# Fitting a nanobody to a PIN domain protein

How does a binder grip a surface that mixes greasy side chains, charges and exposed backbone? Nonpolar groups favor burial, while polar groups need partners to replace the water they lose. This site, on a PIN domain-containing protein from Chloroflexota, presents all three.

Target sequence: MNDRPPIFVDTGPWIGLMDPRDQWRNDAEREMATLNQQGRILVTTNWVLAEAYTGLVDRISRAAIARLRAMVYESSLIKVVRIDEFIEIAAWRKFLRYDDKDVSMTDCTSFAVMEQFGLNMAFTFDEHFRQVGFLALPQIDQE

Starting nanobody: EVQLVESGGGVVQPGGSLRLSCVASRIDFSESVLAWYRQTPGNQRDWLATIQNGGETSYADSVKGRFTVSRDNAKNTVYLQMNSLRPEDTALYYCRDLFDNYWGQGTLVTVSS

This is the structural model for those sequences.
């Protein structure tokens, strides 16, 4: 049985899934439904989740944010990687390397996780993932 | 309890080769994603190579072309073949189960004349 690689999930999809008014809401719901139907393992990080909770604080209730957290940590198909000192220093090196890109430190921790964990595809609305060489979902139609 | 046990470390001359082994117990090895790291004195552990449960591999730039990671699911073992060794490869080498976050105790490799 071919085991497909896990998909990394960035901040934007989490926000889009939880905020009905988010510009990416429909895209986030559609792509997540596809990934769930495929039985894909999803990977995110505690730093990405913190970014999502912070971004949602003025958009939805604290109770709704708590439900997001519960759903993520209760799912057997979602793995939350904790950013440890080994990932953080690798991310710092990437942050310095991308000196003229508008790439956040959180993005660099995500890139380091993807590199070290052998993930090549991200569910994201952030173009930086493609710019540094990863594949991104939702797939952009190219004809 | 989960155990990862590295072996195969030793002393080798520059330009030489070593093969490290990491035997895993009490994990679902065929579903595990495994990686090798190393730690030089005074530094953090650096990622070297990863092997997916399906066998796909990836490498840090510093070892690409010299090191090869492989796995034998029947023996619950992951290997690191290290060729063209240099003095800067001297380190304590660890294997890691990435998603369950288990580490071995490490095996020492010394590259010196």
């Amino acid at each position: 049985m071919n085991d497909r690689p896990p998909i990394f999930v960035d901040t934007g999809p989490w926000i889009g899934l939880m905020d009905p008014r988010d510009q990416w809401r429909n895209d986030a719901e559609r792509e997540m439904a596809t990934l769930n139907q495929q039985g894909r393992i999803l990977v995110t990080t505690n730093w990405v989740l913190a970014e999502a909770y912070t971004g949602l604080v003025d958009r939805i209730s604290r109770a709704a944010i708590a439900r997001l957290r519960a759903m993520v940590y209760e799912s057997s198909l979602i793995k939350v990687v904790r950013i440890d000192e080994f990932i953080e220093i690798a991310a710092w090196r990437k942050f310095l390397r991308y000196d003229d890109k508008d790439v956040s430190m959180t993005d660099c921790t995500s890139f380091a996780v993807m590199e070290q964990f052998g993930l090549n595809m991200a569910f994201t609305f952030d173009e930086h993932f493609r710019q540094v060489g990863f594949l991104a979902l939702p797939q952009i139609d190219q004809e | 309890e989960v155990q990862l046990v590295e072996s195969g470390g030793g002393v080798v001359q520059p330009g030489g080769s070593l093969r490290l082994s990491c035997v895993a117990s009490r994990i679902d090895f065929s579903e595990s994603v495994l990686a090798w790291y190393r730690q030089t004195p005074g530094n953090q552990r650096d990622w070297l190579a990863t092997i997916q449960n399906g066998g796909e591999t990836s490498y840090a730039d510093s070892v690409k072309g010299r090191f090869t990671v492989s796995r034998d699911n029947a023996k619950n073992t992951v290997y690191l073949q290290m060729n063209s060794l240099r003095p800067e490869d001297t380190a304590l080498y660890y294997c890691r189960d990435l998603f369950d976050n288990y580490w071995g105790q490490g095996t020492l490799v010394t590259v010196s004349s």

Residues are numbered sequentially along each chain, without an antibody numbering scheme. All structures and outcomes here come from computation, and real binding may differ.

At the start, the binder's framework meets the target's helices. Arg45 and Trp103 rest on target Phe86, Gln44 rests on Ile89, and Asp46 pairs with Arg93, while Tyr37 and Trp47 hydrogen-bond to Gln116. From the binder's loops, Thr50 bonds to the Gln116 backbone and Arg96 pairs with Asp84. This design is the first running best, and each change below is made to the binder.

## Gln52 to Trp and Phe99 to Asn

Do these changes make the nanobody a weaker binder?

Yes, far weaker in prediction, with no reliable pose. In the running best, Gln52 in CDR2 hydrogen-bonds to the backbone of target Phe117 and Gly118, and Phe99 in CDR3 lies against Val43, Lys79 and Phe117. Bulky Trp may not fit the first role, and small, polar Asn may not fill the second, but their effects cannot be separated.

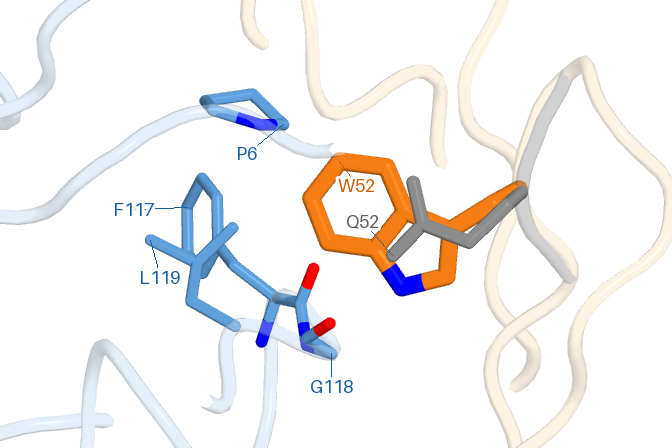
Gln52 to Trp, laid onto the earlier pose near target Phe117 and Gly118, with the old side chain gray, the new one orange and target residues blue. Only one of the repeated predictions is pictured each time, with dashes for its possible hydrogen bonds; the text follows the consensus of the predictions, so the two can differ.

## Asn53 to Asp and Phe99 to Leu

Is this pair likely to improve, impair or maintain binding?

It likely impairs binding greatly, and the model finds no convincing pose. Asn53 in CDR2 has no steady contact to lose, though Asp adds a charge. Leu stays hydrophobic but lacks the flat ring that Phe99 sets against the target. Either change could be responsible.

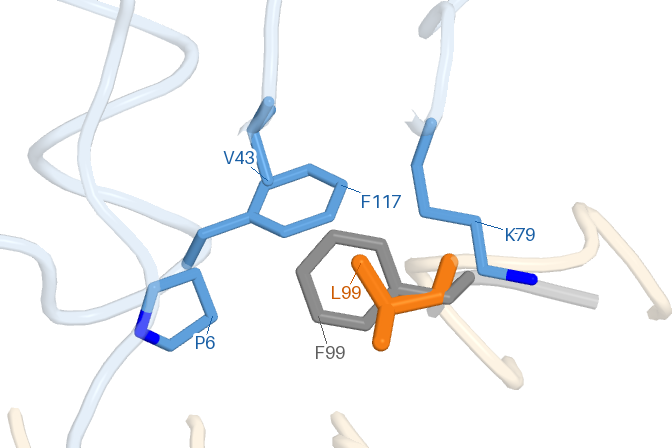
Phe99 to Leu beside target Val43, Lys79 and Phe117.

## Gln52 to Ser

Does this change weaken or strengthen the grip?

It weakens the predicted grip greatly, leaving the binder's placement uncertain. Ser can form hydrogen bonds, but is probably too short to reach the target backbone at Phe117 and Gly118 as Gln does.

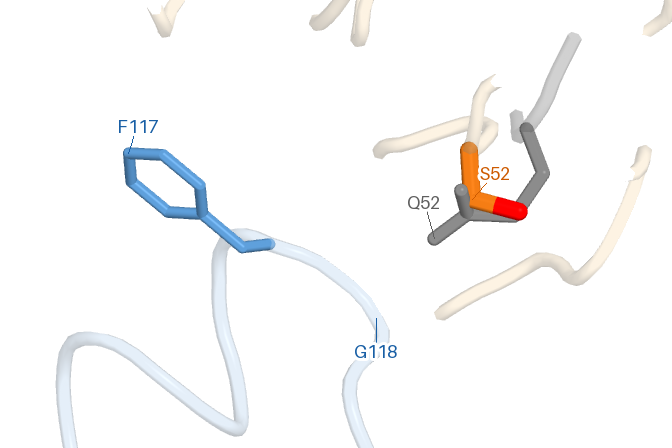
Gln52 to Ser beside target Phe117 and Gly118.

## Glu56 to Gln and Ser58 to Ala

Do these CDR2 changes make a weaker binder?

No, a stronger one is predicted, and it becomes the running best. Gln56 grazes target Asp3 as well as Pro5, which Glu already brushed. Ala58, like Ser, only skims Glu115 and Gly118, and binder Gln52 loses its bond to Gly118. These contacts do not explain the gain, though removing a negative charge near Asp3 may help.

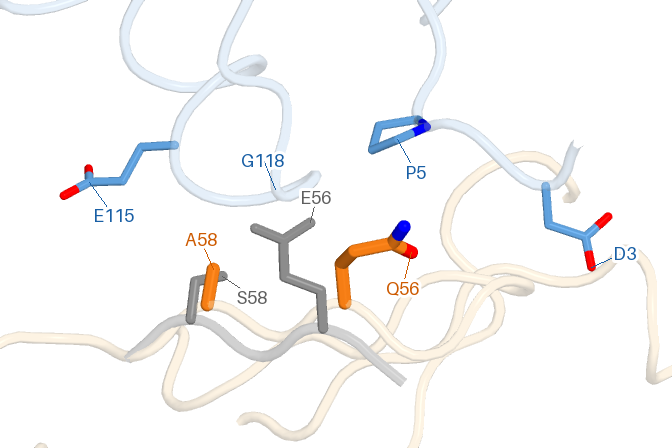
Glu56 to Gln and Ser58 to Ala near target Asp3, Pro5, Glu115 and Gly118.

## Asn53 to Arg and Phe99 to Pro

Are these changes likely to improve, impair or maintain binding?

They likely impair it severely, and no dependable pose emerges. In the running best, Asn53 brushes target Asp3, while Phe99 covers Val43, Lys79, Val81 and Phe117. Arg could in principle pair with Asp3, but Pro removes the aromatic ring and restricts the CDR3 backbone, which may outweigh any benefit.

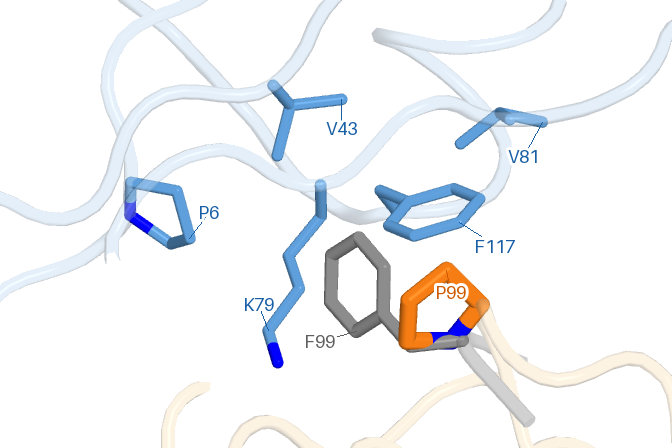
Phe99 to Pro beside target Val43, Lys79, Val81 and Phe117.

## Val33 to Phe and Phe99 to Tyr

Does this pair weaken or strengthen the grip?

It strengthens the modelled grip, and both changes carry forward. Val33 in CDR1 hardly reaches target Phe117, whereas Phe packs against both it and Pro6. Tyr99 keeps Lys79 and Phe117 but gives up Val43 and Val81, and binder Gln52 regains its bond to Gly118. Fuller burial of Phe117 is a plausible reason, although neither change is tested alone.

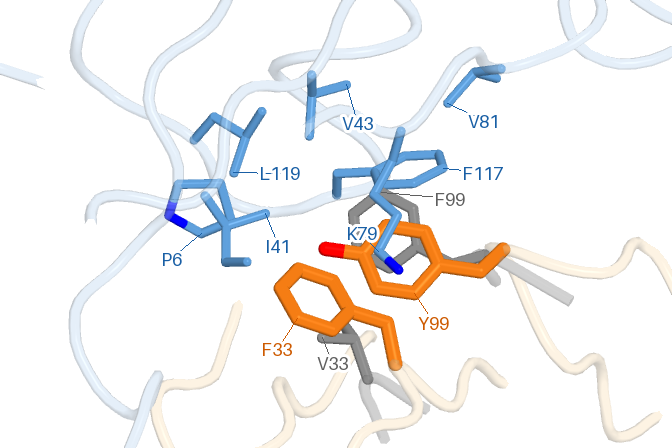
Val33 to Phe and Phe99 to Tyr around target Pro6, Lys79 and Phe117.

## Asn101 to Gly

Does this CDR3 change make a weaker binder?

No, the prediction is for a stronger one, which becomes the running best. Asn101 only grazes target Asp84, and Gly makes no lasting contact. Elsewhere, binder Tyr37 now packs against Gln116. The benefit may be indirect, with glycine's backbone freedom letting the binder settle differently.

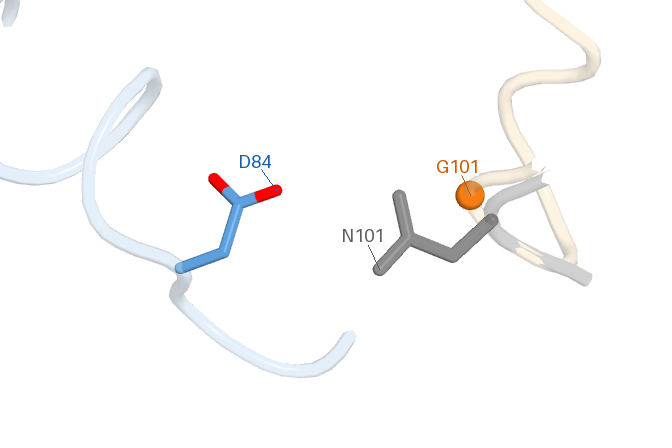
Asn101 to Gly near target Asp84.

## Tyr99 to Met

Is this change likely to improve, impair or maintain binding?

It likely impairs binding. Met still lies against target Lys79 and Phe117, but binder Tyr37 loses its packing on Gln116. A flexible chain may support this patch less well than a rigid ring.

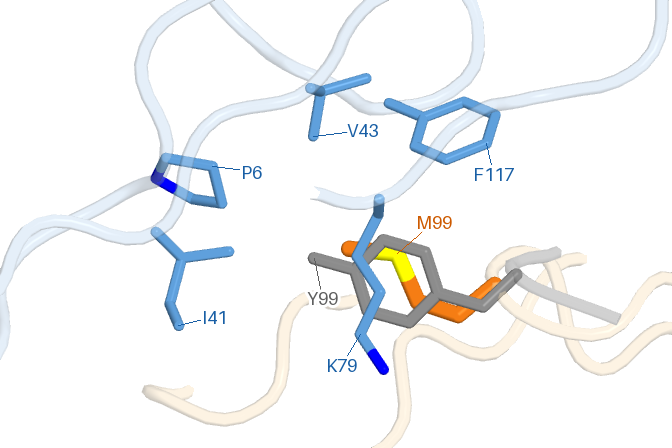
Tyr99 to Met beside target Lys79 and Phe117.

## Leu98 to Phe and Tyr99 to Phe

Do these CDR3 changes weaken or strengthen the grip?

They weaken the computed grip greatly. Phe98 keeps Leu's contact with target Phe117 and adds Gln116, and Phe99 adds Val43, but binder Tyr37 no longer packs on Gln116. Since earlier designs accommodate Phe99, crowding at 98 is the likelier cause, though it is not isolated.

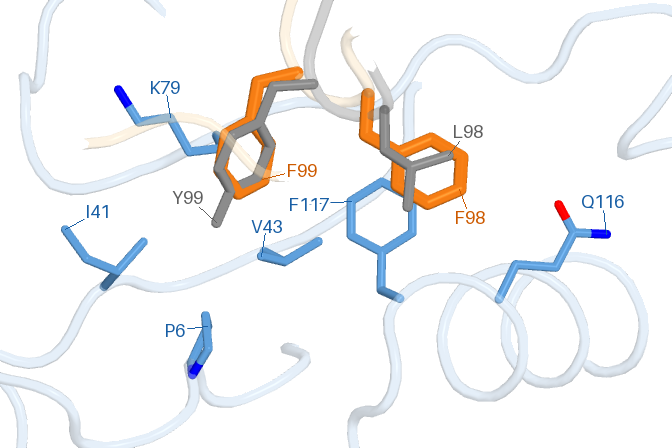
Leu98 to Phe and Tyr99 to Phe near target Val43, Lys79, Gln116 and Phe117.

## Gly54 to Ala and Leu98 to Ile

Do these changes make a weaker binder?

Yes, it is expected to be weaker. In CDR2, Ala54 presses on target Asp3, which Gly only brushed. Ile98 still meets Phe117, and binder Asp100 gains a salt bridge to Lys79. The added contacts do not account for the decline, which could reflect Ile's different branching or the loss of glycine's flexibility.

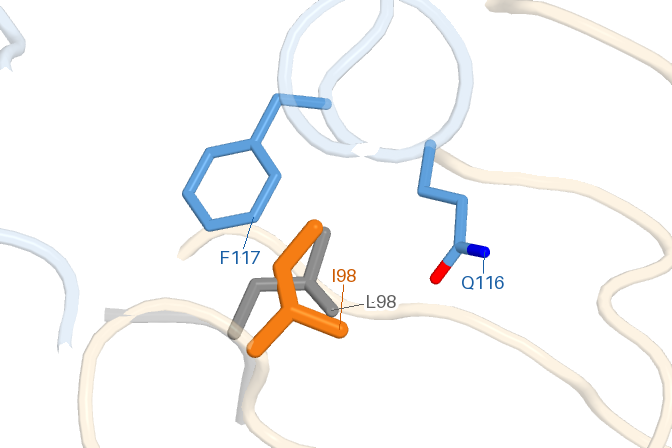
Leu98 to Ile beside target Gln116 and Phe117.

## Tyr99 to Asp

Is this change likely to improve, impair or maintain binding?

It likely impairs binding. Asp forms a salt bridge with target Lys79, and binder Gln56 now packs on Pro5, but the ring's packing against Lys79 and Phe117 is gone. A charge pair that competes with water apparently cannot repay that loss.

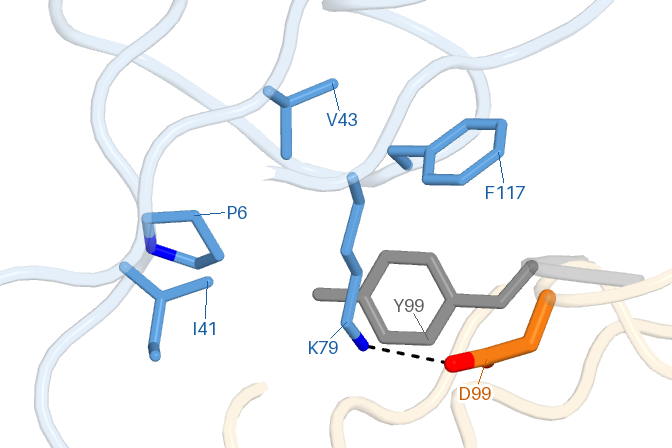
Tyr99 to Asp beside target Lys79 and Phe117.

## Gln52 to Leu and Gly54 to Lys

Does this CDR2 pair weaken or strengthen the grip?

It weakens the predicted grip drastically, with no trustworthy pose. Leu's side chain cannot replace Gln52's hydrogen bonds to the target backbone. Lys54 might complement target Asp3, which Gly grazes, but it also adds bulk to the loop. Either change may contribute.

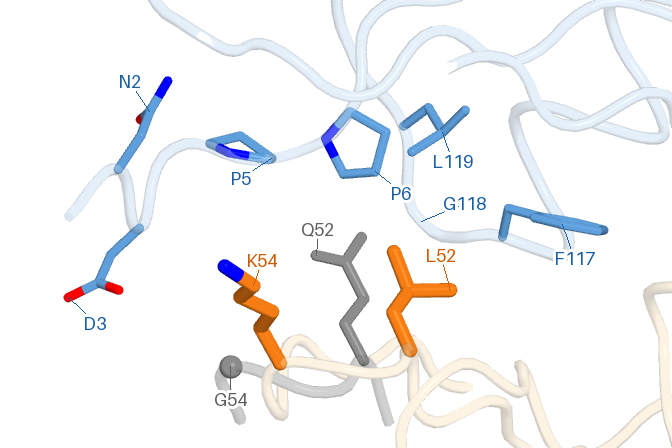
Gln52 to Leu and Gly54 to Lys near target Asp3, Phe117 and Gly118.

## Gln52 to Lys and Ala58 to Thr

Do these changes make a weaker binder?

Yes, a weaker one is predicted. Lys52 keeps a backbone bond to target Gly118 but loses the one to Phe117. Thr58 packs against Gly118, where Ala only skimmed it and Glu115. A long hydrogen-bond donor seems to replace Gln in part, although Thr's share of the outcome is unknown.

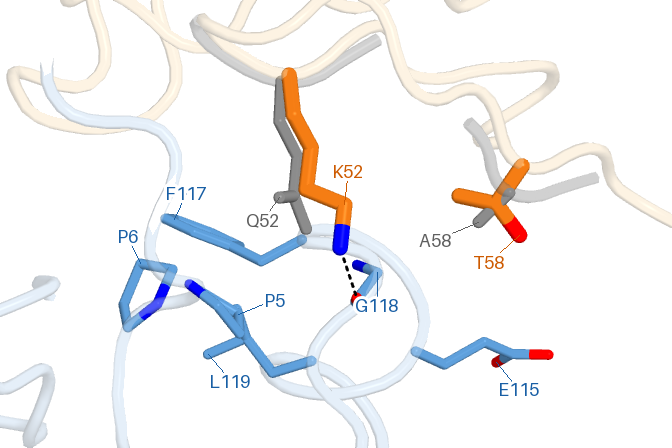
Gln52 to Lys and Ala58 to Thr near target Glu115, Phe117 and Gly118.

## Gly54 to Ala and Leu98 to Val

Is this pair likely to improve, impair or maintain binding?

It likely impairs binding greatly. Ala54 again presses on target Asp3, and Val98 still touches Phe117. This variant fares worse than the one pairing Ala54 with Ile98, which suggests that the shorter side chain at 98 is costly.

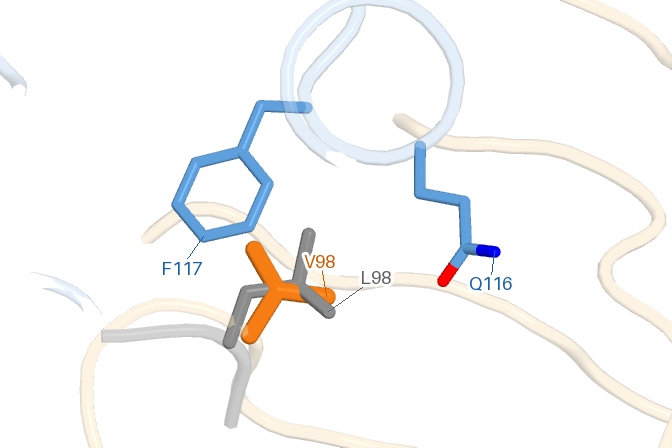
Leu98 to Val, from the paired variant, beside target Gln116 and Phe117.

## Leu98 to Val

Does this change alone weaken or strengthen the grip?

It weakens the modelled grip greatly, so the decline does not require Ala54. Val retains contact with target Phe117, but is one carbon smaller than Leu and branches closer to the backbone, so it probably fills the space less well.

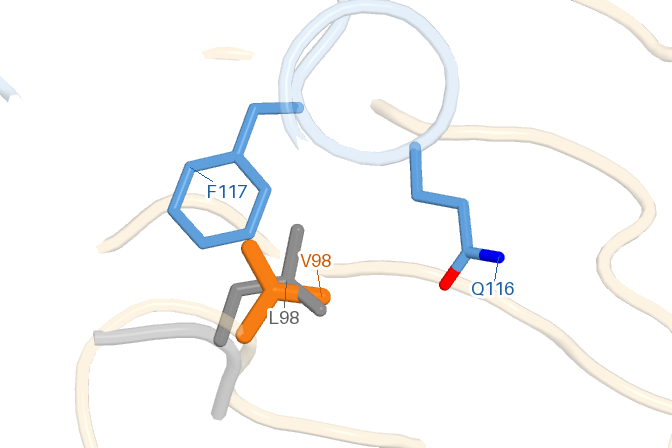
Leu98 to Val alone beside target Gln116 and Phe117.

## What does this target want from a binder?

The best design overall carries Val33 to Phe, Glu56 to Gln, Ser58 to Ala, Phe99 to Tyr and Asn101 to Gly. Its predicted binding is far better than the start's, and its interface is modelled with confidence.

Final nanobody: EVQLVESGGGVVQPGGSLRLSCVASRIDFSESFLAWYRQTPGNQRDWLATIQNGGQTAYADSVKGRFTVSRDNAKNTVYLQMNSLRPEDTALYYCRDLYDGYWGQGTLVTVSS

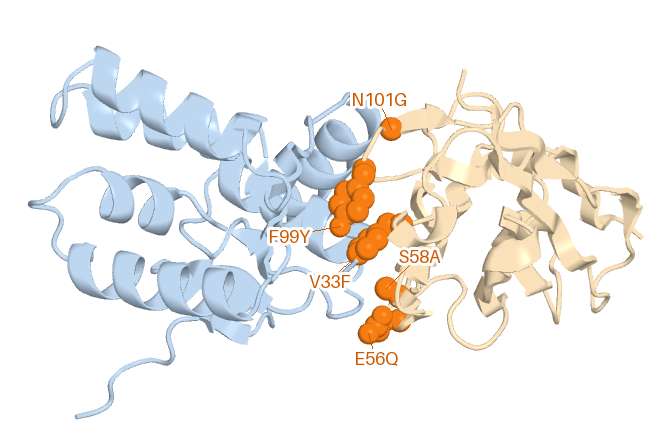
The final complex, with the target pale blue, the binder pale orange and side chains that differ from the start as orange spheres.

The predictions favor enclosing target Phe117, here with binder Phe33, Thr50, Leu98 and Tyr99. Position 98 prefers Leu to the other nonpolar shapes tried, and 99 does best with an aromatic ring that also lies against target Lys79. Position 52 favors Gln, long and polar enough to bond to the backbone at Phe117 and Gly118. Binder Asn53 also bonds to the target's Asn2 backbone in the final model.

Toward the edges, the predictions favor Gly101 and the pair of neutral Gln56 and small Ala58. The contacts with target Phe86, Ile89 and Gln116 and the salt bridges to Asp84 and Arg93 persist, though the binder residues making them are never varied.

The predictions argue against short or nonpolar side chains at 52, resizing Leu98, and trading the ring at 99 for a flexible chain or a charge. Extra contacts are no guarantee either, since several variants gain them and are still expected to bind less well.